Student: The target is the bacterial [ribosomal protein bS18]-alanine N-acetyltransferase.

Target sequence: MMRFEGLSIKKMDVHDLDEVLKMESSSSVPWSKKMFIEEMQNPLAHCFVINMKEGPGGRVIGFICFRNVGEESELLKICVHPQYRQKGIGKRLMRFYTEFCKSKKIKAFYLEVDASNRAAVHLYQSFSYEPLAIRKKFYHGRSDALLMVRKA

Starting minibinder: MKVFPSFGQDPELRNLFQKVWPEVAKVIEELPISEELRNKLIQEGQRHGYRGLFILDSELEENPESANEKIDQVIEAVLELKKKL

Here is the predicted structure of the unmutated complex.
Amino acid sequence: MMRFEGLSIKKMDVHDLDEVLKMESSSSVPWSKKMFIEEMQNPLAHCFVINMKEGPGGRVIGFICFRNVGEESELLKICVHPQYRQKGIGKRLMRFYTEFCKSKKIKAFYLEVDASNRAAVHLYQSFSYEPLAIRKKFYHGRSDALLMVRKA
Amino acid sequence: MKVFPSFGQDPELRNLFQKVWPEVAKVIEELPISEELRNKLIQEGQRHGYRGLFILDSELEENPESANEKIDQVIEAVLELKKKL
Repeated sequence: MMRFEGLSIKKMDVHDLDEVLKMESSSSVPWSKKMFIEEMQNPLAHCFVINMKEGPGGRVIGFICFRNVGEESELLKICVHPQYRQKGIGKRLMRFYTEFCKSKKIKAFYLEVDASNRAAVHLYQSFSYEPLAIRKKFYHGRSDALLMVRKA
Repeated sequence: MKVFPSFGQDPELRNLFQKVWPEVAKVIEELPISEELRNKLIQEGQRHGYRGLFILDSELEENPESANEKIDQVIEAVLELKKKL
């Protein structure tokens, strides 16, 4: 795994959104700018970016958005810039997320992922997520949705 | 990659599911399902409406078509409410 010097994770702000939206445009359920702004204003929601220090202001190379309610967390989005994929950035974001939530006494983590997204599924499995349920879209779609859970 | 929409990644739909969950729960009480499944659905849905619907859809995939019609009606009703947002 290649490590990048000068990586930092910070709370997402409106100045990050142009770069976030470019990454988000390839998502199967893309969020609009308005949706990111509203999520950042939700007190239960947490949105962070990972920056590479490169020139003035750095460069956003990934982001993560999740909601914490009680002792449970729901991961809604995790995205890595295409040019920085398979370089450990997704794992770095997941490590940050799980450490952040451990300090908040989260006991269960949930997410939904397209089962055909093997890279994402493998990433979550490496963080001890297990399948909880699957939605078959056999008659109305071509890919399944996987609900995964990590306890403790 | 373009796939069919997933409810789990739409924050507005997640918010709507939580808001409408009490009416969904009334439908679940009338479904011809086991008491064990009904209790699981009510418990999970009261905590997170999206999870309740996800689990219901997953379990009913294996059930008779008539059970799926009732959940399809609920999903359609939720999607109609989303159009008003």

All structures and effects on binding here are computed predictions, not measurements. What happens with the binder replacements Gly52Ala and Asp57Glu?

Tutor: Both sit in helix 3, with no contacts to assign because the starting design has no reliable placement on the target. The pair is predicted to be deleterious. The mutant has no clear placement either, so the starting design remains the template, the best design so far.

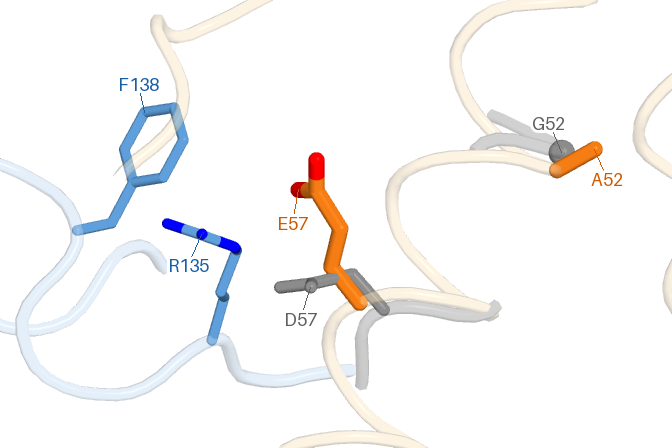
Gly52Ala and Asp57Glu with target Arg135 and Phe138; old side chains are gray, new ones orange and target residues blue. Only one of the repeated predictions is pictured each time, with dashes for its possible hydrogen bonds; the discussion ignores those that don't recur across predictions.

Student: What about Asp10Arg and Glu12Asp?

Tutor: These reverse a loop charge and shorten an acid in helix 1, neither with a known partner. The prediction is deleterious, and with the binding mode still unresolved, no contact explains it.

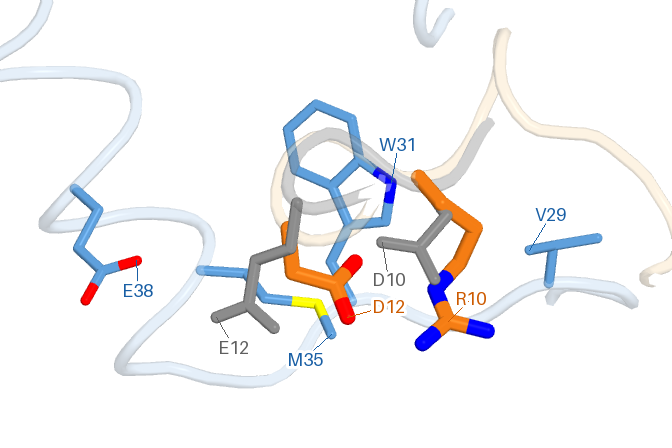
Asp10Arg and Glu12Asp with target Val29, Trp31, Met35 and Glu38.

Student: And Arg14Glu with Asn68Asp?

Tutor: Arg14 in helix 1 and Asn68 in helix 4 have no defined contacts. Making both acidic is predicted to be deleterious. The binder becomes more negative and still finds no convincing position.

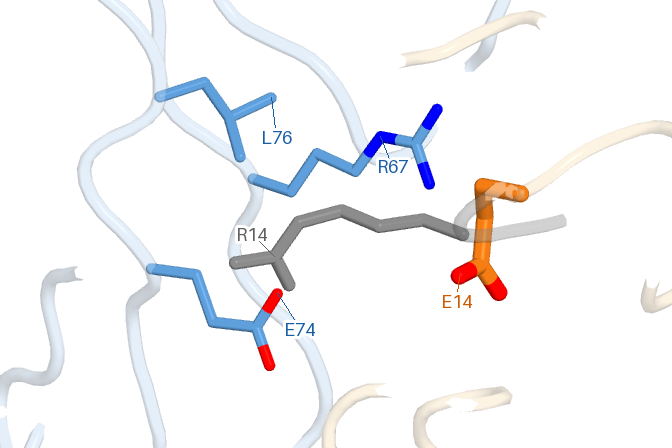
Arg14Glu with target Arg67, Glu74 and Leu76.

Student: How do Phe54Trp and Glu61Asp fare?

Tutor: They enlarge a ring and shorten an acid in helix 3, whose partners are undetermined. This mutant is computed to be deleterious, and its placement is too uncertain to say why.

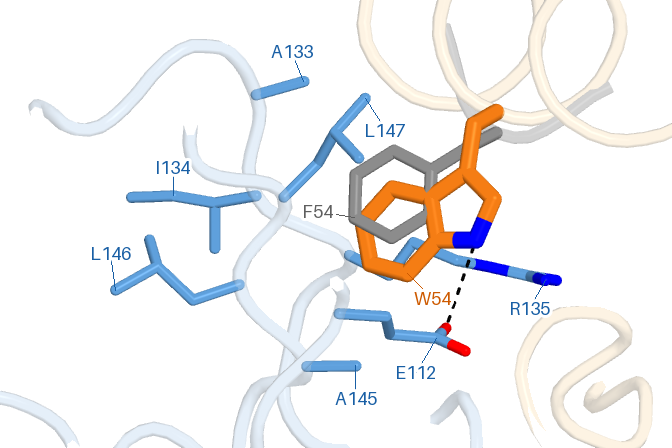
Phe54Trp with target Glu112, Ala133, Arg135 and Leu147.

Student: What of Gln9Ala with Glu61Gln?

Tutor: One trims a loop amide and the other removes a charge from helix 3, again without established contacts. Together they are predicted to be deleterious, and no trustworthy interface emerges.

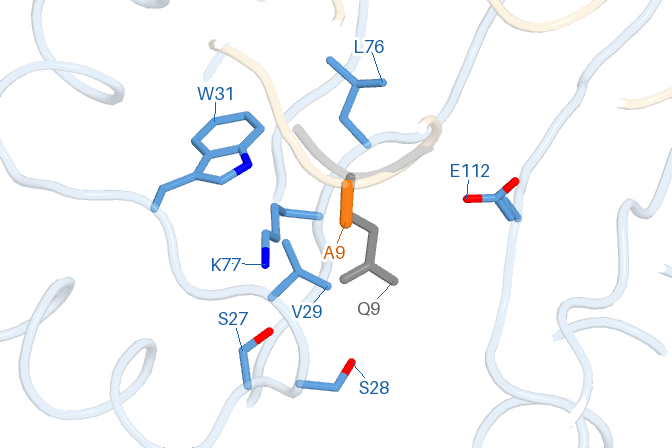
Gln9Ala with target Val29, Trp31 and Glu112.

Student: Suppose Phe54Tyr accompanies Asp57Glu?

Tutor: That adds a hydroxyl and a methylene to helix 3 residues with no assigned partners. The expected effect is deleterious, with the docking still in doubt.

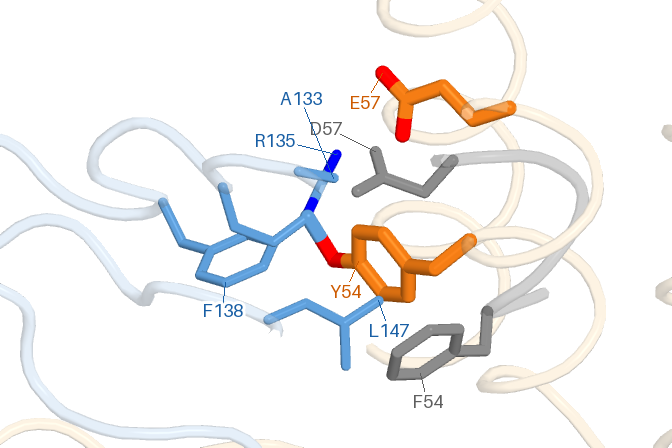
Phe54Tyr and Asp57Glu with target Ala133, Arg135, Phe138 and Leu147, the old binder overlaid on the new pose.

Student: What do Phe17Leu, Arg47Glu and Asp57Tyr do?

Tutor: They alter helices 1, 2 and 3, respectively, where contacts are unknown. The combination is predicted to be deleterious. It has no dependable placement, and no single replacement can be blamed.

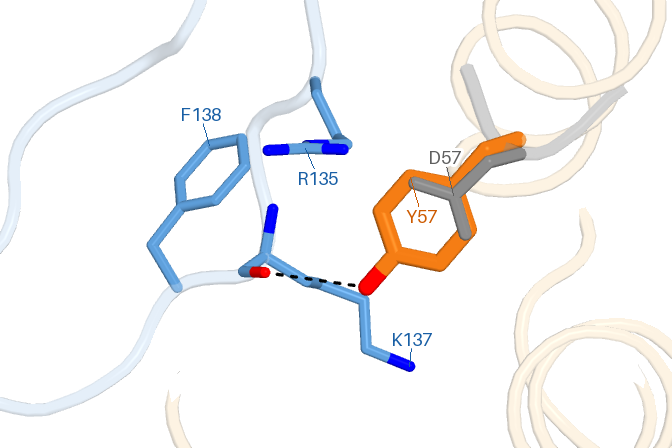
Asp57Tyr with target Arg135, Lys137 and Phe138.

Student: And Pro5Lys with Arg14Asn?

Tutor: A rigid loop proline becomes a flexible lysine, and helix 1 loses a positive charge. Neither original residue has a defined partner. The call is deleterious, with no settled complex to interpret.

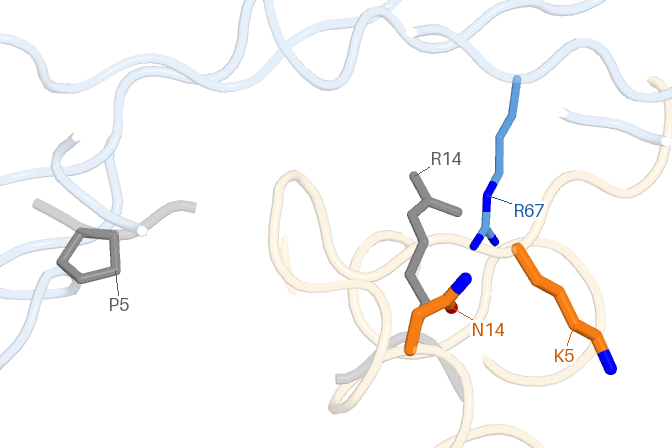
Pro5Lys and Arg14Asn with target Arg67, the old binder overlaid on the new pose.

Student: How about Val3Arg and Phe17Leu?

Tutor: Val3 lies in the opening loop and Phe17 in helix 1, both without assignable contacts. This mutant is predicted to be beneficial and becomes the template. The binder now has a credible placement, yet neither Arg3 nor Leu17 touches the target consistently. The effect may be indirect, perhaps through loop shape or helix packing, and neither replacement can be credited alone.

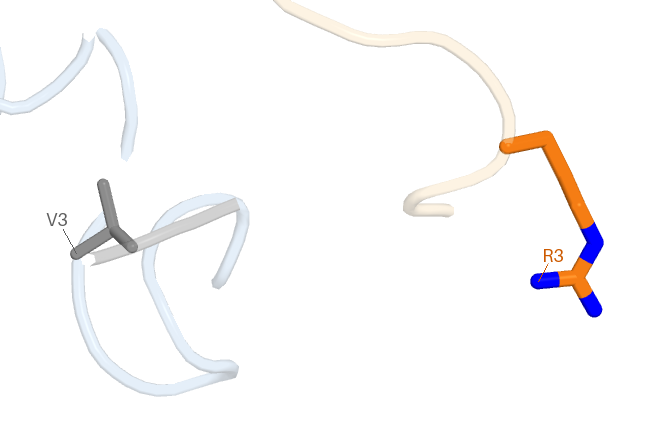
Val3Arg, the old binder overlaid on the new pose, with no target residue near enough to draw.

Student: What happens with Lys2Gln and Arg51Phe?

Tutor: The binder's loop residue Lys2 has no steady partner. Its Arg51, in helix 3, forms salt bridges with target Glu72 and Glu74 and rests against target Tyr110 and Leu147. The pair is predicted to be strongly deleterious, and the placement becomes uncertain again. Phenylalanine offers packing surface but cannot pair with acids, so losing those bridges is the likely cause, although Lys2Gln may contribute.

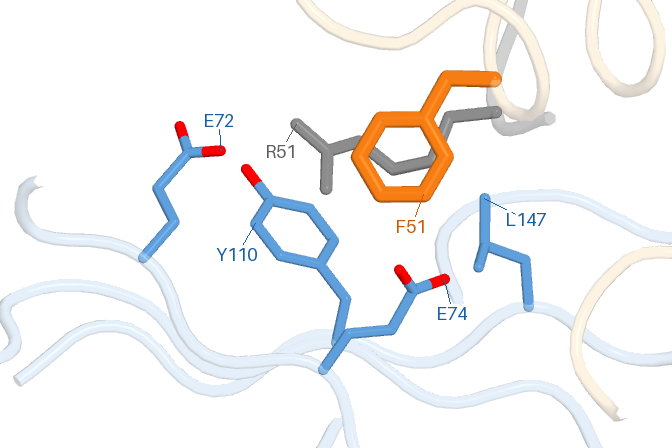
Arg51Phe with target Glu72, Glu74, Tyr110 and Leu147.

Student: And Ser6Asn with Tyr50Phe?

Tutor: Ser6, in the binder's loop, hydrogen-bonds to target Glu112 and lies against target Phe138. Tyr50, in helix 3, touches and hydrogen-bonds to target Glu74. Replacing both is predicted to be deleterious. Asn6 now meets target Val29 and Phe50 meets target Glu112, without either hydrogen bond. Binder Gln9 also leaves target Glu112, and hydrogen bonds disappear from binder His48 to target Glu74 and from the binder's Leu85 backbone to target Lys34. The new packing probably cannot repay the loss of so much polar pairing.

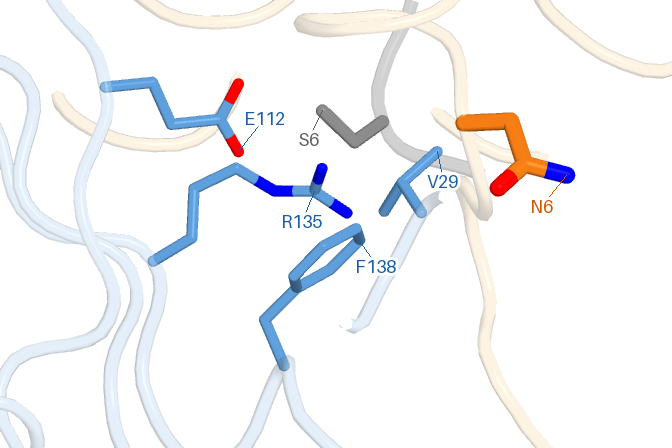
Ser6Asn with target Val29, Glu112, Arg135 and Phe138.

Student: What do Gly52Ala and Asp57Glu do on the present template?

Tutor: In helix 3, Gly52 has no lasting target contact, while Asp57 packs against target Arg135 and forms a salt bridge with it. Here the pair is predicted to be beneficial, and both are carried forward. Glu57 keeps those interactions, and Ala52 gains none. Binder Arg3 now reaches target Phe138, and binder Glu61 touches target Arg135 and hydrogen-bonds to the target's Lys136 backbone. Meanwhile, target Arg135 loses packing from binder Phe4 and a backbone hydrogen bond from binder Pro5.

Alanine and glutamate both favor helices more than the residues they replace, so they may steady helix 3. Since the same pair is predicted to be deleterious in the starting design, any such advantage seems to depend on the rest of the binder.

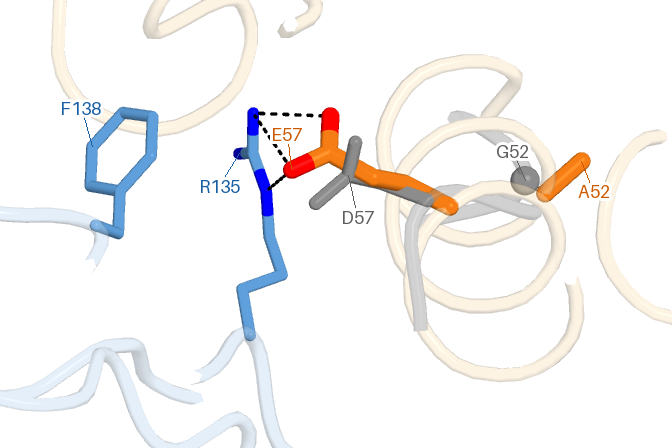
Gly52Ala and Asp57Glu with target Arg135 and Phe138.

Student: What about Ser6Glu and Phe54Tyr?

Tutor: Binder Ser6 now only grazes target Phe138. Phe54, in helix 3, nestles among target Glu112, Ala133, Ile134, Arg135, Ala145, Leu146 and Leu147. The predicted effect is strongly deleterious, and no reliable placement survives. A hydroxyl may be hard to accommodate in that largely nonpolar pocket, and Glu6 could repel target Glu112. This mutant cannot separate the two explanations.

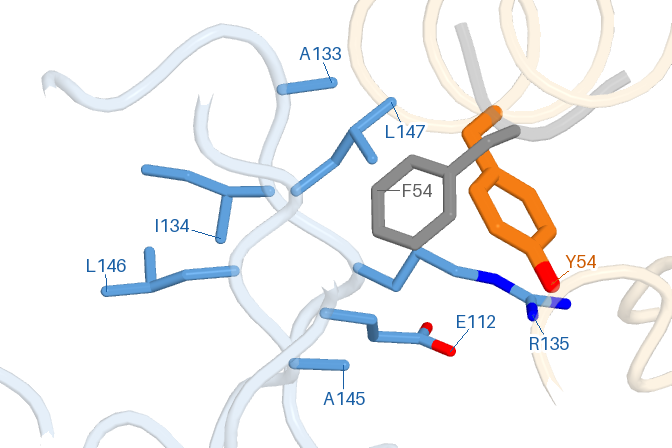
Phe54Tyr with target Glu112, Ala133, Ile134, Arg135 and Ala145 through Leu147.

Student: How do Glu12Lys and Glu61Pro turn out?

Tutor: Glu12, in helix 1, leans on target Met35, close to the like charge of target Glu38. Glu61, in helix 3, contacts target Arg135 and the Lys136 backbone. This mutant is predicted to be strongly deleterious. Lys12 sits near target Lys34, exchanging one like-charge neighbor for another. Pro61 makes no steady contact, and binder Ser58 loses its hydrogen bond to the target's Ile134 backbone. Proline lacks the backbone NH a helix needs, so distortion of helix 3 plausibly adds to the cost.

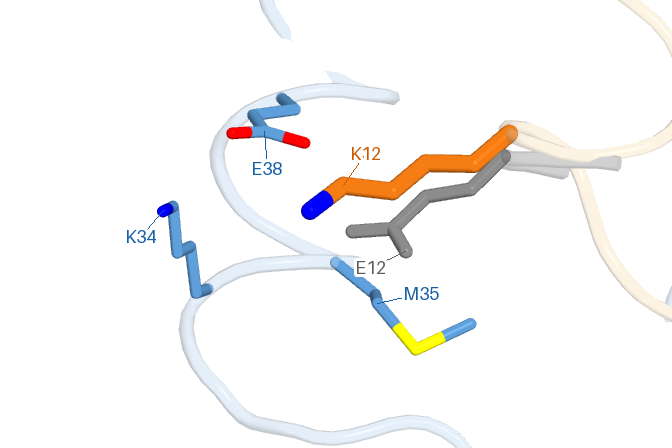
Glu12Lys with target Lys34, Met35 and Glu38.

Student: And His48Ala, Ser66Asp and Asn68Gln together?

Tutor: His48, in the loop before helix 3, packs against target Val69, Glu72 and Glu74 and hydrogen-bonds to both acids. Binder Ser66, in a loop, and Asn68, in helix 4, have no consistent partners. The trio is predicted to be beneficial and joins the template. Ala48 just brushes target Glu74, while Asp66 and Gln68 make no steady contact. Binder Arg47 gains packing against target Glu72, and binder Glu57 loses its packing against target Arg135. Removing the histidine may give Arg47 room, though the other replacements could matter too. A residue with hydrogen bonds is not necessarily essential.

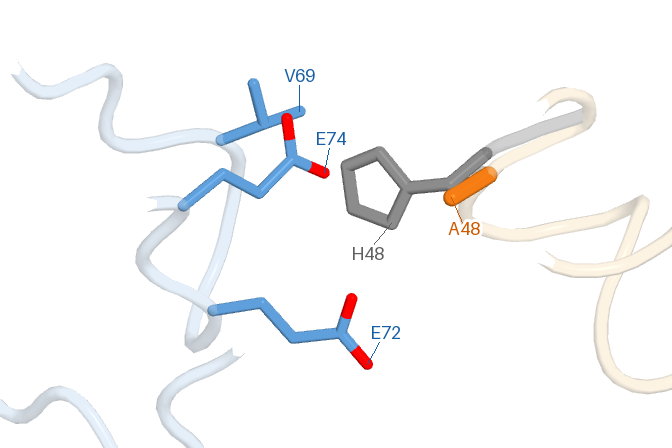
His48Ala with target Val69, Glu72 and Glu74.

Student: What follows from Pro11Ser and Arg14Lys?

Tutor: Both are in helix 1. Pro11 rests on target Trp31. Arg14 lies against target Arg67, despite their like charges, and against target Glu74, with which it forms a salt bridge. The prediction is strongly deleterious. Ser11 only skims target Glu39, Arg67 and Leu76, and Lys14 keeps the bridge without the packing. Binder Gln9 loses its contacts with target Glu112 and Tyr139. A new hydrogen bond from binder Tyr50 to target Glu74 and a salt bridge from binder Glu62 to target Lys136 do not compensate. Shape probably matters here as well as charge, since the proline ring and arginine's flat tip offer surfaces their replacements lack.

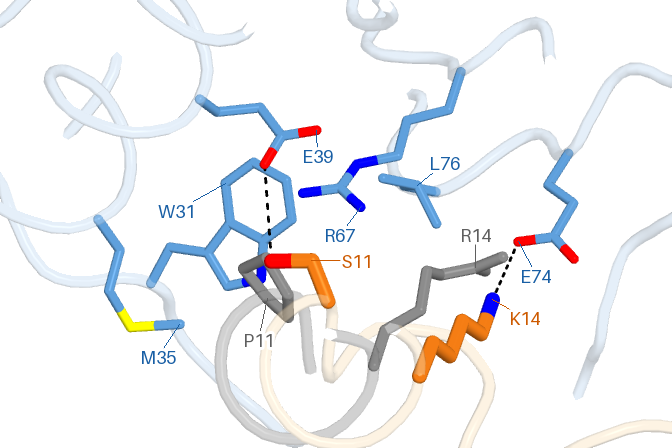
Pro11Ser and Arg14Lys with target Trp31, Glu39, Arg67, Glu74 and Leu76.

Student: What about Phe4Gln and Gly8Lys?

Tutor: In the binder's opening loop, Phe4 hydrogen-bonds through its backbone to target Arg135, and Gly8 lightly touches target Leu76 and Glu112. These replacements are predicted to be strongly deleterious. Lys8 packs against target Glu112 and hydrogen-bonds to its backbone, and binder Glu57 regains packing against target Arg135. However, Gln4 has no stable contact, binder Arg3 loses its hydrogen bonds to the target's Lys136 and Lys137 backbone, and binder Gln9 leaves target Glu112. Fitting a long side chain in place of glycine may displace the loop, though losing the phenylalanine could also do so.

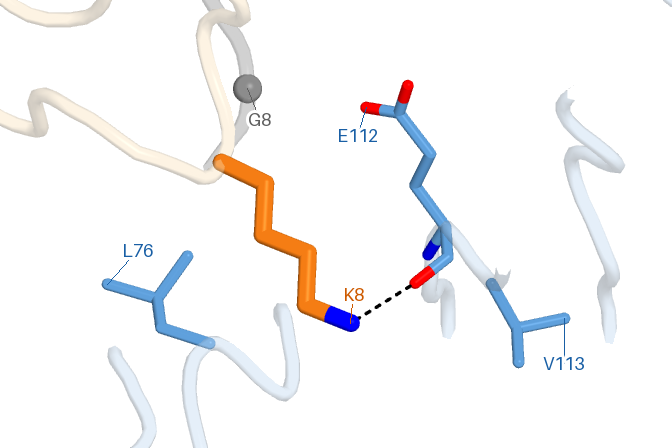
Gly8Lys with target Leu76, Glu112 and Val113.

Student: Which design comes out best overall?

Tutor: It is the template carrying Val3Arg, Phe17Leu, His48Ala, Gly52Ala, Asp57Glu, Ser66Asp and Asn68Gln. Together these are predicted to be strongly beneficial relative to the start, and the interface is modelled with confidence.

Final sequence: MKRFPSFGQDPELRNLLQKVWPEVAKVIEELPISEELRNKLIQEGQRAGYRALFILESELEENPEDAQEKIDQVIEAVLELKKKL

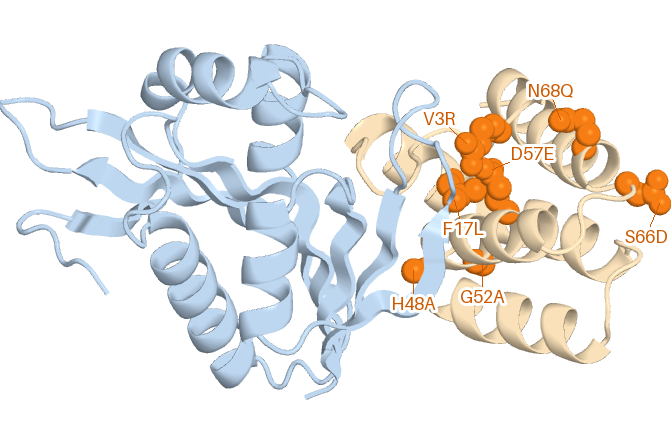
The final complex, with the target pale blue, the binder pale orange and side chains that differ from the start as orange spheres.

Student: What does this target want from a binder?

Tutor: The predictions favor phenylalanine at binder position 54, in the pocket around target Ala133, Ile134 and Leu147, and arginines at 14, 47 and 51 facing target Glu72 and Glu74, with binder Tyr50 alongside. Further along helix 3, they favor glutamates at 57 and 61 beside target Arg135, and a serine at 58 that bonds to the target's Ile134 backbone.

Near the binder's N-terminus, the preferred arrangement has Arg3 reaching target Lys136 through Phe138, small residues at 6 and 8, Gln9 bonding to target Tyr139, and Pro11 against target Trp31. Alanine suffices at binder position 48.

The predictions disfavor mutants that enlarge the ring at binder position 54, remove the arginines, put proline into helix 3 or crowd the opening loop. Because every mutant combines replacements, these preferences for individual positions remain inferences.